# Side-chain substitutions in a minibinder against a Campylobacterales beta-lactamase

The starting design was a helical minibinder of 63 residues, modelled against a Campylobacterales beta-lactamase, or possibly one domain of it.

Target sequence: MLSEAIAFYNQNEFAKALPIFQKLANEKNSEAQFYLGMMYENGEGVFCNIETAKSWYRKASRGRNPDADFRLQSIDQKTNCRC

Starting binder sequence: MSYFSAWLRRIARKIRSAKSPEERREAEEELREYMERIAPLDPRLAARELERAGLSGLALLLQ

Here is the predicted structure of the unmutated complex.
Amino acid sequence: MLSEAIAFYNQNEFAKALPIFQKLANEKNSEAQFYLGMMYENGEGVFCNIETAKSWYRKASRGRNPDADFRLQSIDQKTNCRC
Amino acid sequence: MSYFSAWLRRIARKIRSAKSPEERREAEEELREYMERIAPLDPRLAARELERAGLSGLALLLQ
Repeated sequence: MLSEAIAFYNQNEFAKALPIFQKLANEKNSEAQFYLGMMYENGEGVFCNIETAKSWYRKASRGRNPDADFRLQSIDQKTNCRC
Repeated sequence: MSYFSAWLRRIARKIRSAKSPEERREAEEELREYMERIAPLDPRLAARELERAGLSGLALLLQ
């Protein structure tokens, strides 16, 4: 399921990737949580929401996803939304 | 298996699939931000991840 969702995401098929990532993220999959963070940070398949993105990144960070830590540091220092 | 940055893979894909100079420039700015803010936090990991994503050459050019 994760690899299928990543393949959809990488092909910009965000509507197909989103429900799979949501299911896995609710099951505490830290990589799926990171992908949801990116989708909300960049408005990919969802309306951009920086606070929602941070929430998912924090969860992914608890699962030791290194990208999540770096994105949280970067987002906290941004002065404007990229949405 | 070792870590492979989803963020860098996203940047590489945007560069490969850019349909306009503006999209290309946006992806290059994201890579520049990574080099400036993220890579110094763990340079050996960053170098490895950049190589895996095929971004080492471009990263050097953008510095």

The binder sat on the target through its opening loop and first two helices. Tyr3, Ser5 and the backbone of Ala6 and Trp7 hydrogen-bonded to target Asp67. Ala6 lay against target Phe34 and Tyr35, and Trp7 against target Met38 and Arg71, while Arg9 and Arg10 formed salt bridges with target Glu31 and Glu44, respectively. In helix 2, Glu33 hydrogen-bonded to target Ser74, and Ile38 and Leu41 rested on target Phe70.

All structures and binding effects here are model predictions, not experimental findings.

## Trial 1: Tyr3Met + Glu33Arg

Tyr3Met + Glu33Arg gave a large predicted loss. Tyr3 had lain against target Pro66 and Asp67, hydrogen-bonding to the latter, and Glu33 had bonded to target Ser74. Methionine lacks the hydroxyl and arginine reverses the charge, so either could have contributed. The variant could not be placed reliably, and the starting design stayed.

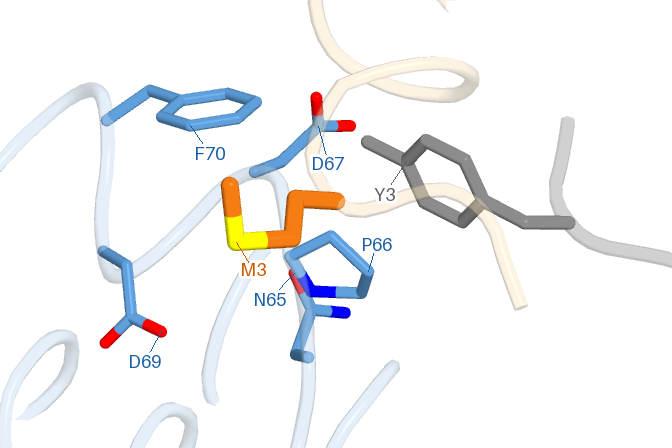
Tyr3Met, overlaid on the earlier pose near target Pro66 and Asp67, with the old side chain gray, the new one orange and target residues blue. These views use one predicted model apiece and draw its polar contacts as dashes; the discussion ignores those that don't recur across predictions.

## Trial 2: Arg9Gln + Lys14Leu

With Arg9Gln + Lys14Leu, the modelled interaction got much weaker, and no dependable pose emerged. Neutral glutamine could not reproduce Arg9's salt bridge to target Glu31. Lys14 had no lasting target contact, but its replacement may also have mattered.

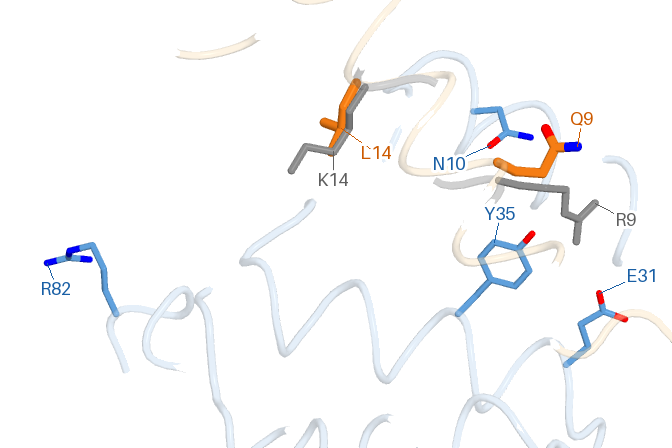
Arg9Gln + Lys14Leu, with target Asn10, Glu31 and Tyr35.

## Trial 3: Tyr3Gln + Ile38Val

The predicted effect of Tyr3Gln + Ile38Val was negative. The pair removed the ring beside target Pro66 and shortened a side chain resting on target Phe70. Reduced nonpolar contact was a plausible cause, though the new pose was too uncertain to tell.

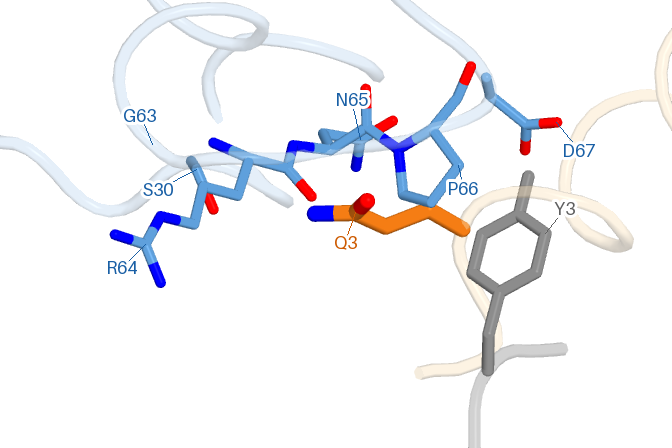
Tyr3Gln, overlaid on the earlier pose near target Asn65, Pro66 and Asp67.

## Trial 4: Ala6Phe

Ala6Phe alone produced a large predicted loss. The helix 1 alanine had sat against target Phe34 and Tyr35, and the variant found no convincing placement. A benzyl group was probably too bulky for that space.

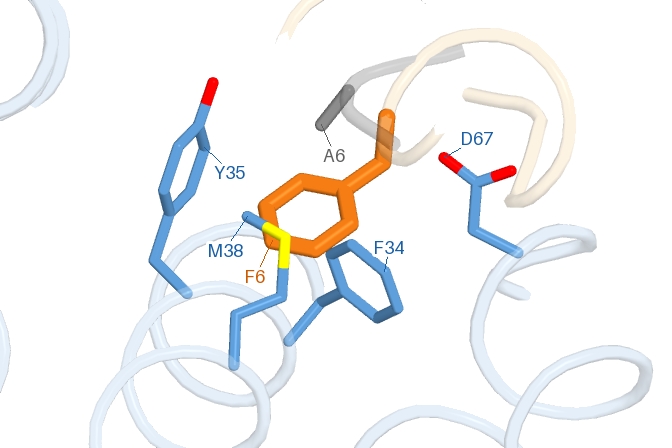
Ala6Phe, overlaid on the earlier pose near target Phe34, Tyr35 and Met38.

## Trial 5: Glu33Leu

Glu33Leu had a strongly negative predicted effect, leaving the binding mode unresolved. Leucine could neither hydrogen-bond to target Ser74 nor complement nearby target Arg71 and Lys78, which suggested a preference for an acid here.

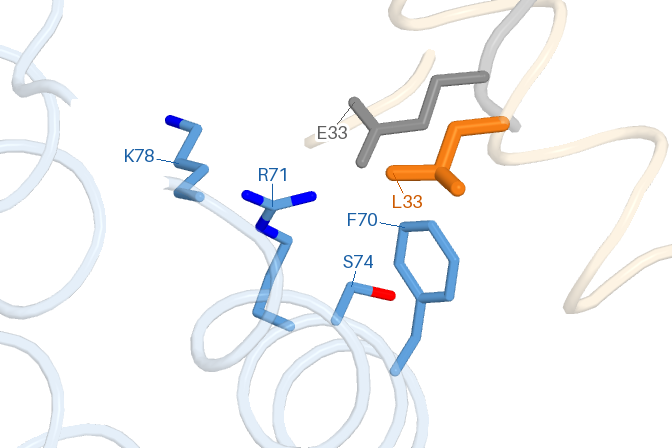
Glu33Leu, with target Phe70, Arg71, Ser74 and Lys78.

## Trial 6: Arg37Phe

Arg37Phe gave a predicted gain. In helix 2, arginine had only grazed target Gln73, Ser74 and Gln77, whereas phenylalanine settled against target Phe70 and Gln73. Binder Trp7, Glu33 and Tyr34 also gained contact with that phenylalanine, while Leu41 lost it. Better enclosure of the target's ring likely explained the gain, and this became the best design so far.

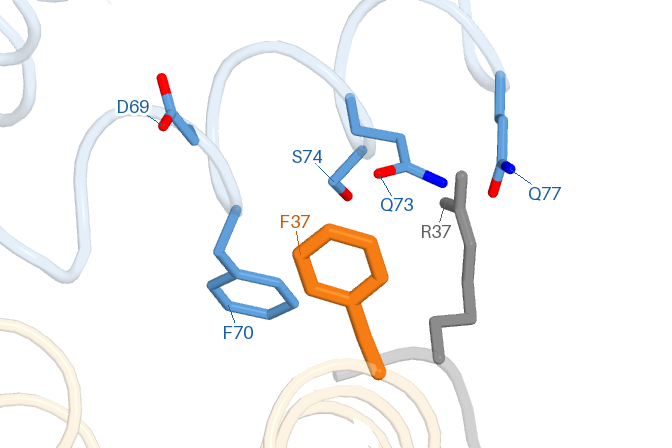
Arg37Phe, with target Phe70, Gln73, Ser74 and Gln77.

## Trial 7: Glu33Tyr + Leu45Gln

Glu33Tyr + Leu45Gln made the modelled interaction much weaker. Glu33 had touched target Phe70 and bonded to target Ser74, while Leu45, in helix 3, had brushed target Pro66. No trustworthy pose remained, consistent with losing the acid, although the two effects could not be separated.

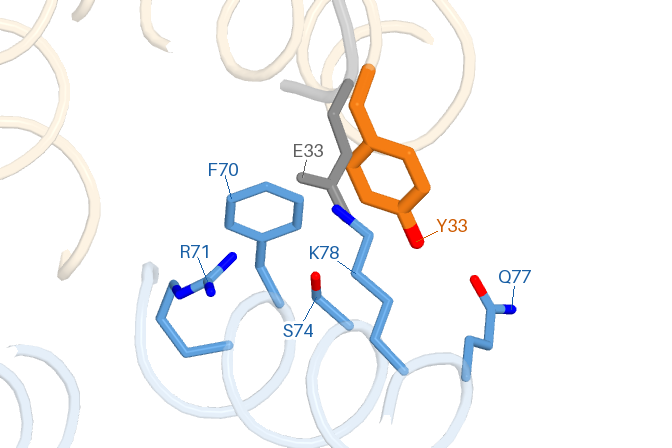
Glu33Tyr, overlaid on the earlier pose near target Phe70, Arg71 and Ser74.

## Trial 8: Glu33Gly + Leu45Glu

A large predicted loss followed Glu33Gly + Leu45Glu. Gly33 lost the bond to target Ser74 and only skimmed target Phe70, and Glu45 made no persistent contact. A salt bridge from binder Glu26 to target Arg82 also disappeared. Glycine may additionally have loosened helix 2.

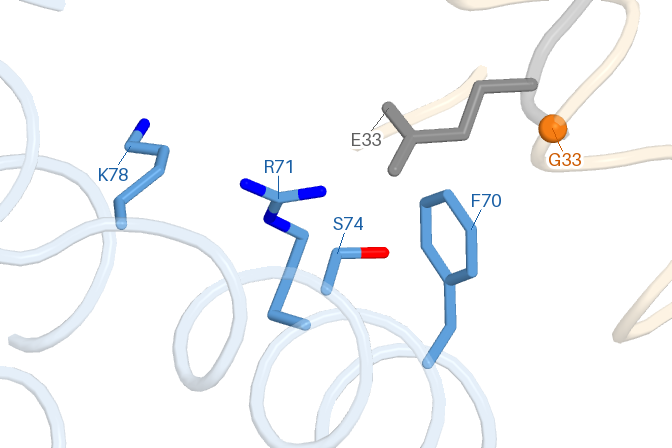
Glu33Gly, with target Phe70, Arg71 and Ser74.

## Trial 9: Tyr3Val + Trp7Met

For Tyr3Val + Trp7Met, the predicted effect was negative. Val3 let go of target Pro66 and Asp67, and Met7 kept most of tryptophan's partners but not target Met38. New hydrogen bonds from binder Arg10 and Tyr34 apparently did not make up for the smaller side chains and for contacts lost at binder Glu26, Glu33 and Ile38.

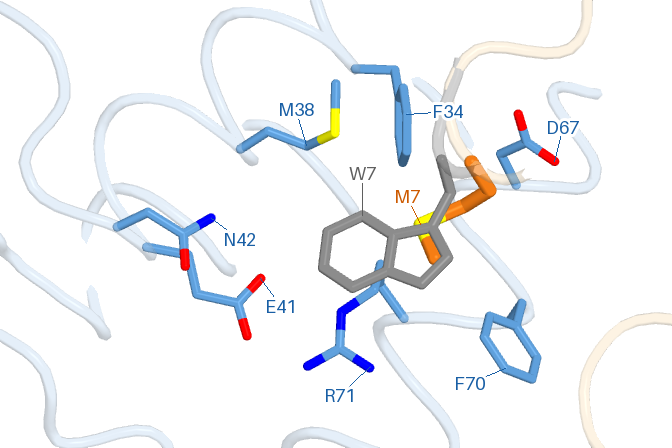
Trp7Met, with target Phe34, Met38, Asp67, Phe70 and Arg71.

## Trial 10: Ala6Lys + Phe37Arg

Ala6Lys + Phe37Arg brought a large predicted loss and an unreliable pose. It put a long, charged side chain where alanine had met target Phe34 and Tyr35, and removed the ring from target Phe70. Both changes plausibly hurt.

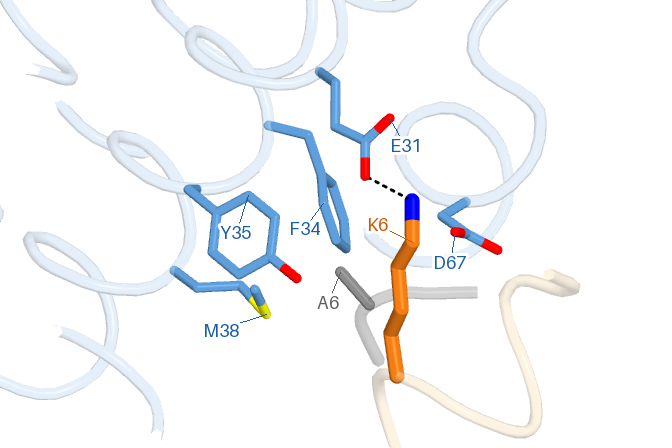
Ala6Lys, with target Phe34, Tyr35 and Met38.

## Trial 11: Arg13Glu + Phe37Gln

The modelled interaction weakened sharply with Arg13Glu + Phe37Gln. Arg13 had lain along target Tyr9 and Asn10, hydrogen-bonding to the latter. Reversing its charge and losing the aromatic contact with target Phe70 were both possible causes, but the model offered no firm pose to distinguish them.

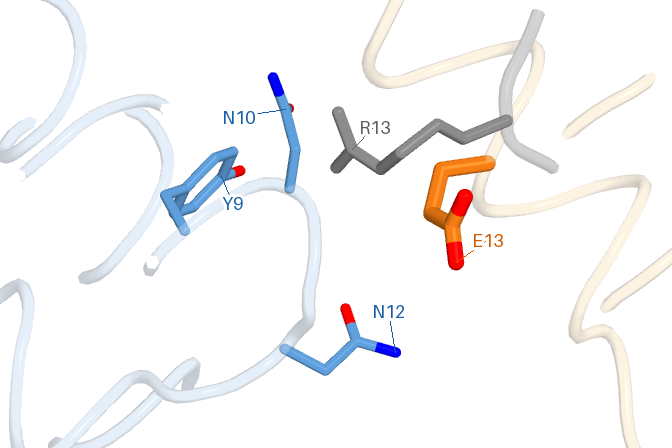
Arg13Glu, with target Tyr9, Asn10 and Asn12.

## Trial 12: Ala6Pro + Ile38Phe

Ala6Pro + Ile38Phe produced a large predicted gain. Pro6 kept target Phe34 and Tyr35 and added target Met38, while binder Phe38 reached target Pro66 as well as Phe70. Trp7's backbone bond to target Asp67 was lost. Proline is compact and often suits the start of a helix, and both substitutions extended nonpolar contact, so either could have helped. Both were carried forward.

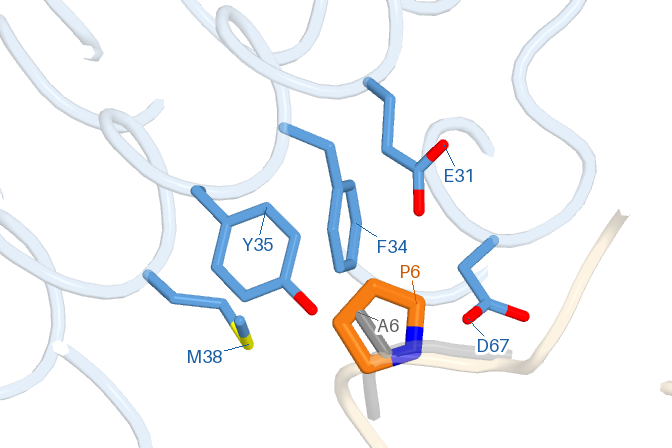
Ala6Pro, with target Phe34, Tyr35 and Met38.

## Trial 13: Pro6Ala + Phe37Arg

The predicted effect of Pro6Ala + Phe37Arg was strongly negative, with no well-defined complex. These reversions took proline off the target's Phe34, Tyr35 and Met38 patch and removed the ring beside target Asp69, Phe70 and Gln73. Binder Phe38 evidently could not compensate.

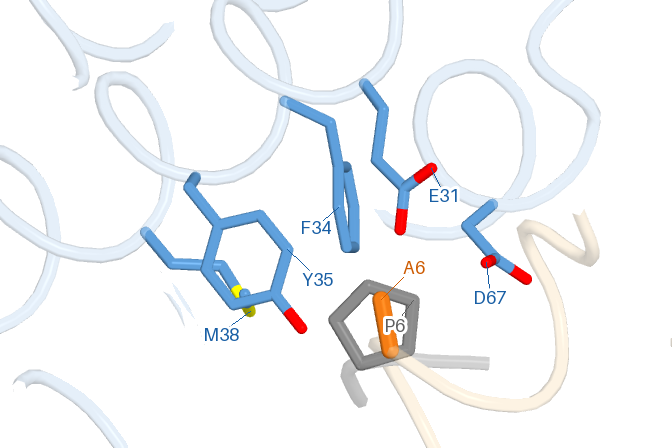
Pro6Ala, with target Phe34, Tyr35 and Met38.

## Trial 14: Arg9Gln + Phe38Leu

Arg9Gln + Phe38Leu resulted in a predicted loss. Arg9 had only glancing contacts by this stage, as did glutamine. Leu38 kept target Phe70 but lost target Pro66, and neighboring contacts shifted, including a new salt bridge from binder Glu33 to target Lys78. Leucine's shorter reach was the likelier cause, though it was not tested alone.

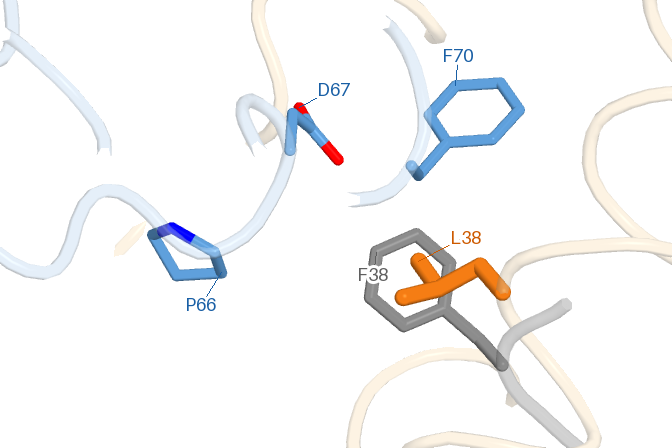
Phe38Leu, with target Pro66, Asp67 and Phe70.

## Trial 15: Glu33Leu + Tyr34Phe

With Glu33Leu + Tyr34Phe, the modelled interaction got far weaker and the pose became uncertain. Leucine could not supply Glu33's salt bridge to target Arg71 or its bond to target Ser74. Binder Tyr34, which lay against target Phe70, lost only its hydroxyl. The earlier result for Glu33Leu alone pointed toward position 33.

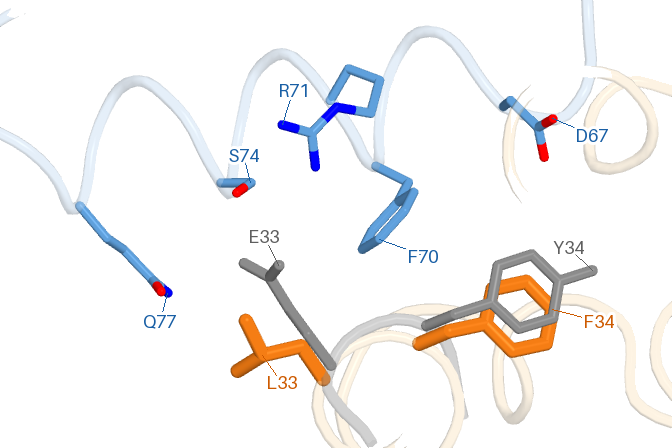
Glu33Leu + Tyr34Phe, overlaid on the earlier pose near target Asp67, Phe70, Arg71 and Ser74.

## Trial 16: Arg13Lys + Glu33Asp

Arg13Lys + Glu33Asp left the predicted interaction essentially unchanged and was not kept. Lys13 hydrogen-bonded to target Asn12 and the backbone of target Asn10. Asp33 still touched target Phe70 but lost the links to target Arg71 and Ser74. Both charges were preserved, hinting that charge mattered more than those exact bonds.

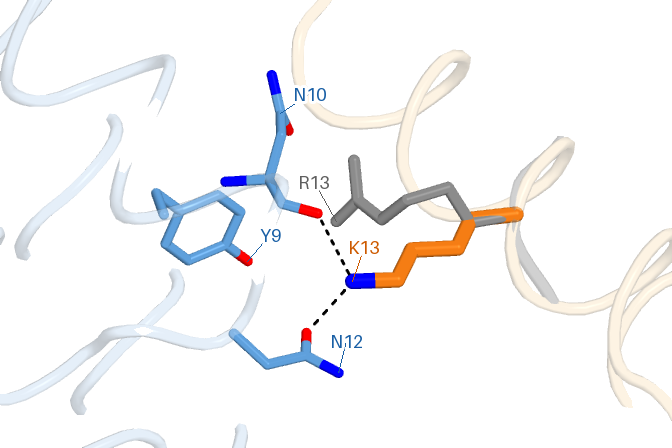
Arg13Lys, with target Tyr9, Asn10 and Asn12.

## Trial 17: Leu8Ala + Ala39Lys

The predicted effect of Leu8Ala + Ala39Lys was positive, and the pair joined the best design so far. Neither original residue had held a target contact. Ala8 came just within reach of target Asp67, and Lys39 stayed clear. Trp7 regained its backbone bond to that aspartate, while Tyr3 lost its close packing there. These small shifts did not clearly explain the gain.

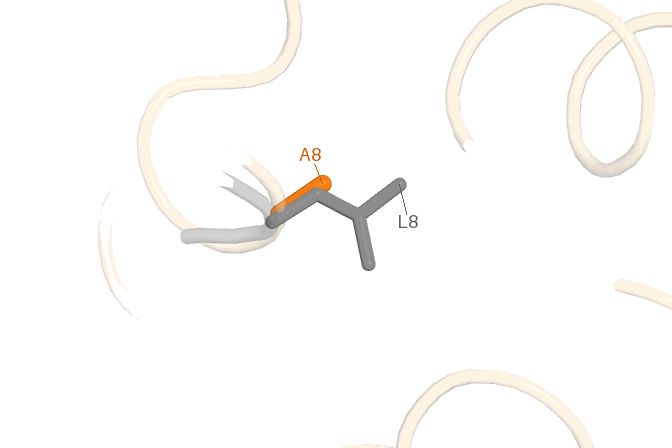
Leu8Ala, with no target residue close enough to be drawn.

## Trial 18: Phe38Asn

Phe38Asn caused a large predicted loss. The small, polar asparagine lost target Pro66 and hardly reached target Phe70. Trp7 picked up target Glu41 but lost its backbone bond to target Asp67. This single substitution supported the value of a large nonpolar side chain at binder position 38.

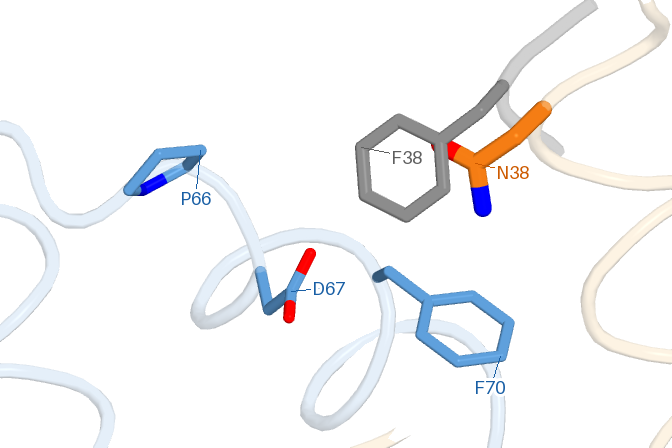
Phe38Asn, with target Pro66, Asp67 and Phe70.

## Trial 19: Pro6Ala + Leu58Tyr

Pro6Ala + Leu58Tyr left the modelled interaction much weaker, without a credible pose. Alanine offered less surface than proline to target Phe34, Tyr35 and Met38. Leu58, in helix 4, had no stable target contact, but tyrosine might have disturbed the binder's fold, so proline's share remained uncertain.

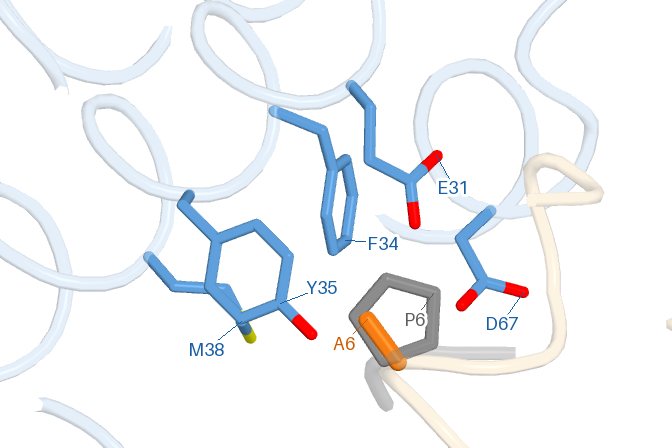
Pro6Ala, overlaid on the earlier pose near target Phe34, Tyr35 and Met38.

## The final design

The best design overall came from trial 17 and carried Ala6Pro + Leu8Ala + Arg37Phe + Ile38Phe + Ala39Lys. It showed a large predicted gain over the start, with a confidently modelled interface.

Final binder sequence: MSYFSPWARRIARKIRSAKSPEERREAEEELREYMEFFKPLDPRLAARELERAGLSGLALLLQ

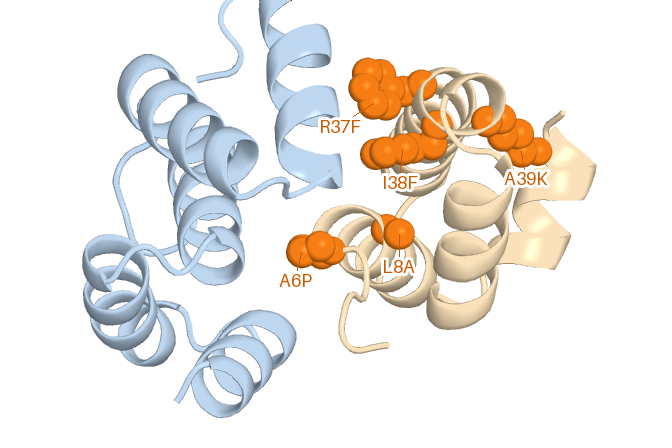
The final complex, with the target pale blue, the binder pale orange and side chains that differ from the start as orange spheres.

## What the target wants from a binder

The predictions favored an aromatic cluster around target Phe70, formed by binder Trp7, Tyr34, Phe37 and Phe38, with the last also covering target Pro66. Single substitutions gave the clearest support at positions 37 and 38. Against target Phe34, Tyr35 and Met38, a compact nonpolar residue at binder position 6 was preferred. Proline fared best, although it was never changed alone.

Around this core, the predictions favored an acid at binder position 33, near target Arg71 and Ser74, and, less certainly, Tyr3 beside target Pro66 and Asp67 and a basic residue at position 13 near target Asn10. Binder Ser5 bonded to target Asp67 and Arg10 to target Asn42 and Glu44, but neither was varied.

The changes to avoid, on these predictions, were bulk or charge at binder position 6, loss of the acid at 33, and smaller or polar replacements for the rings at 37 and 38.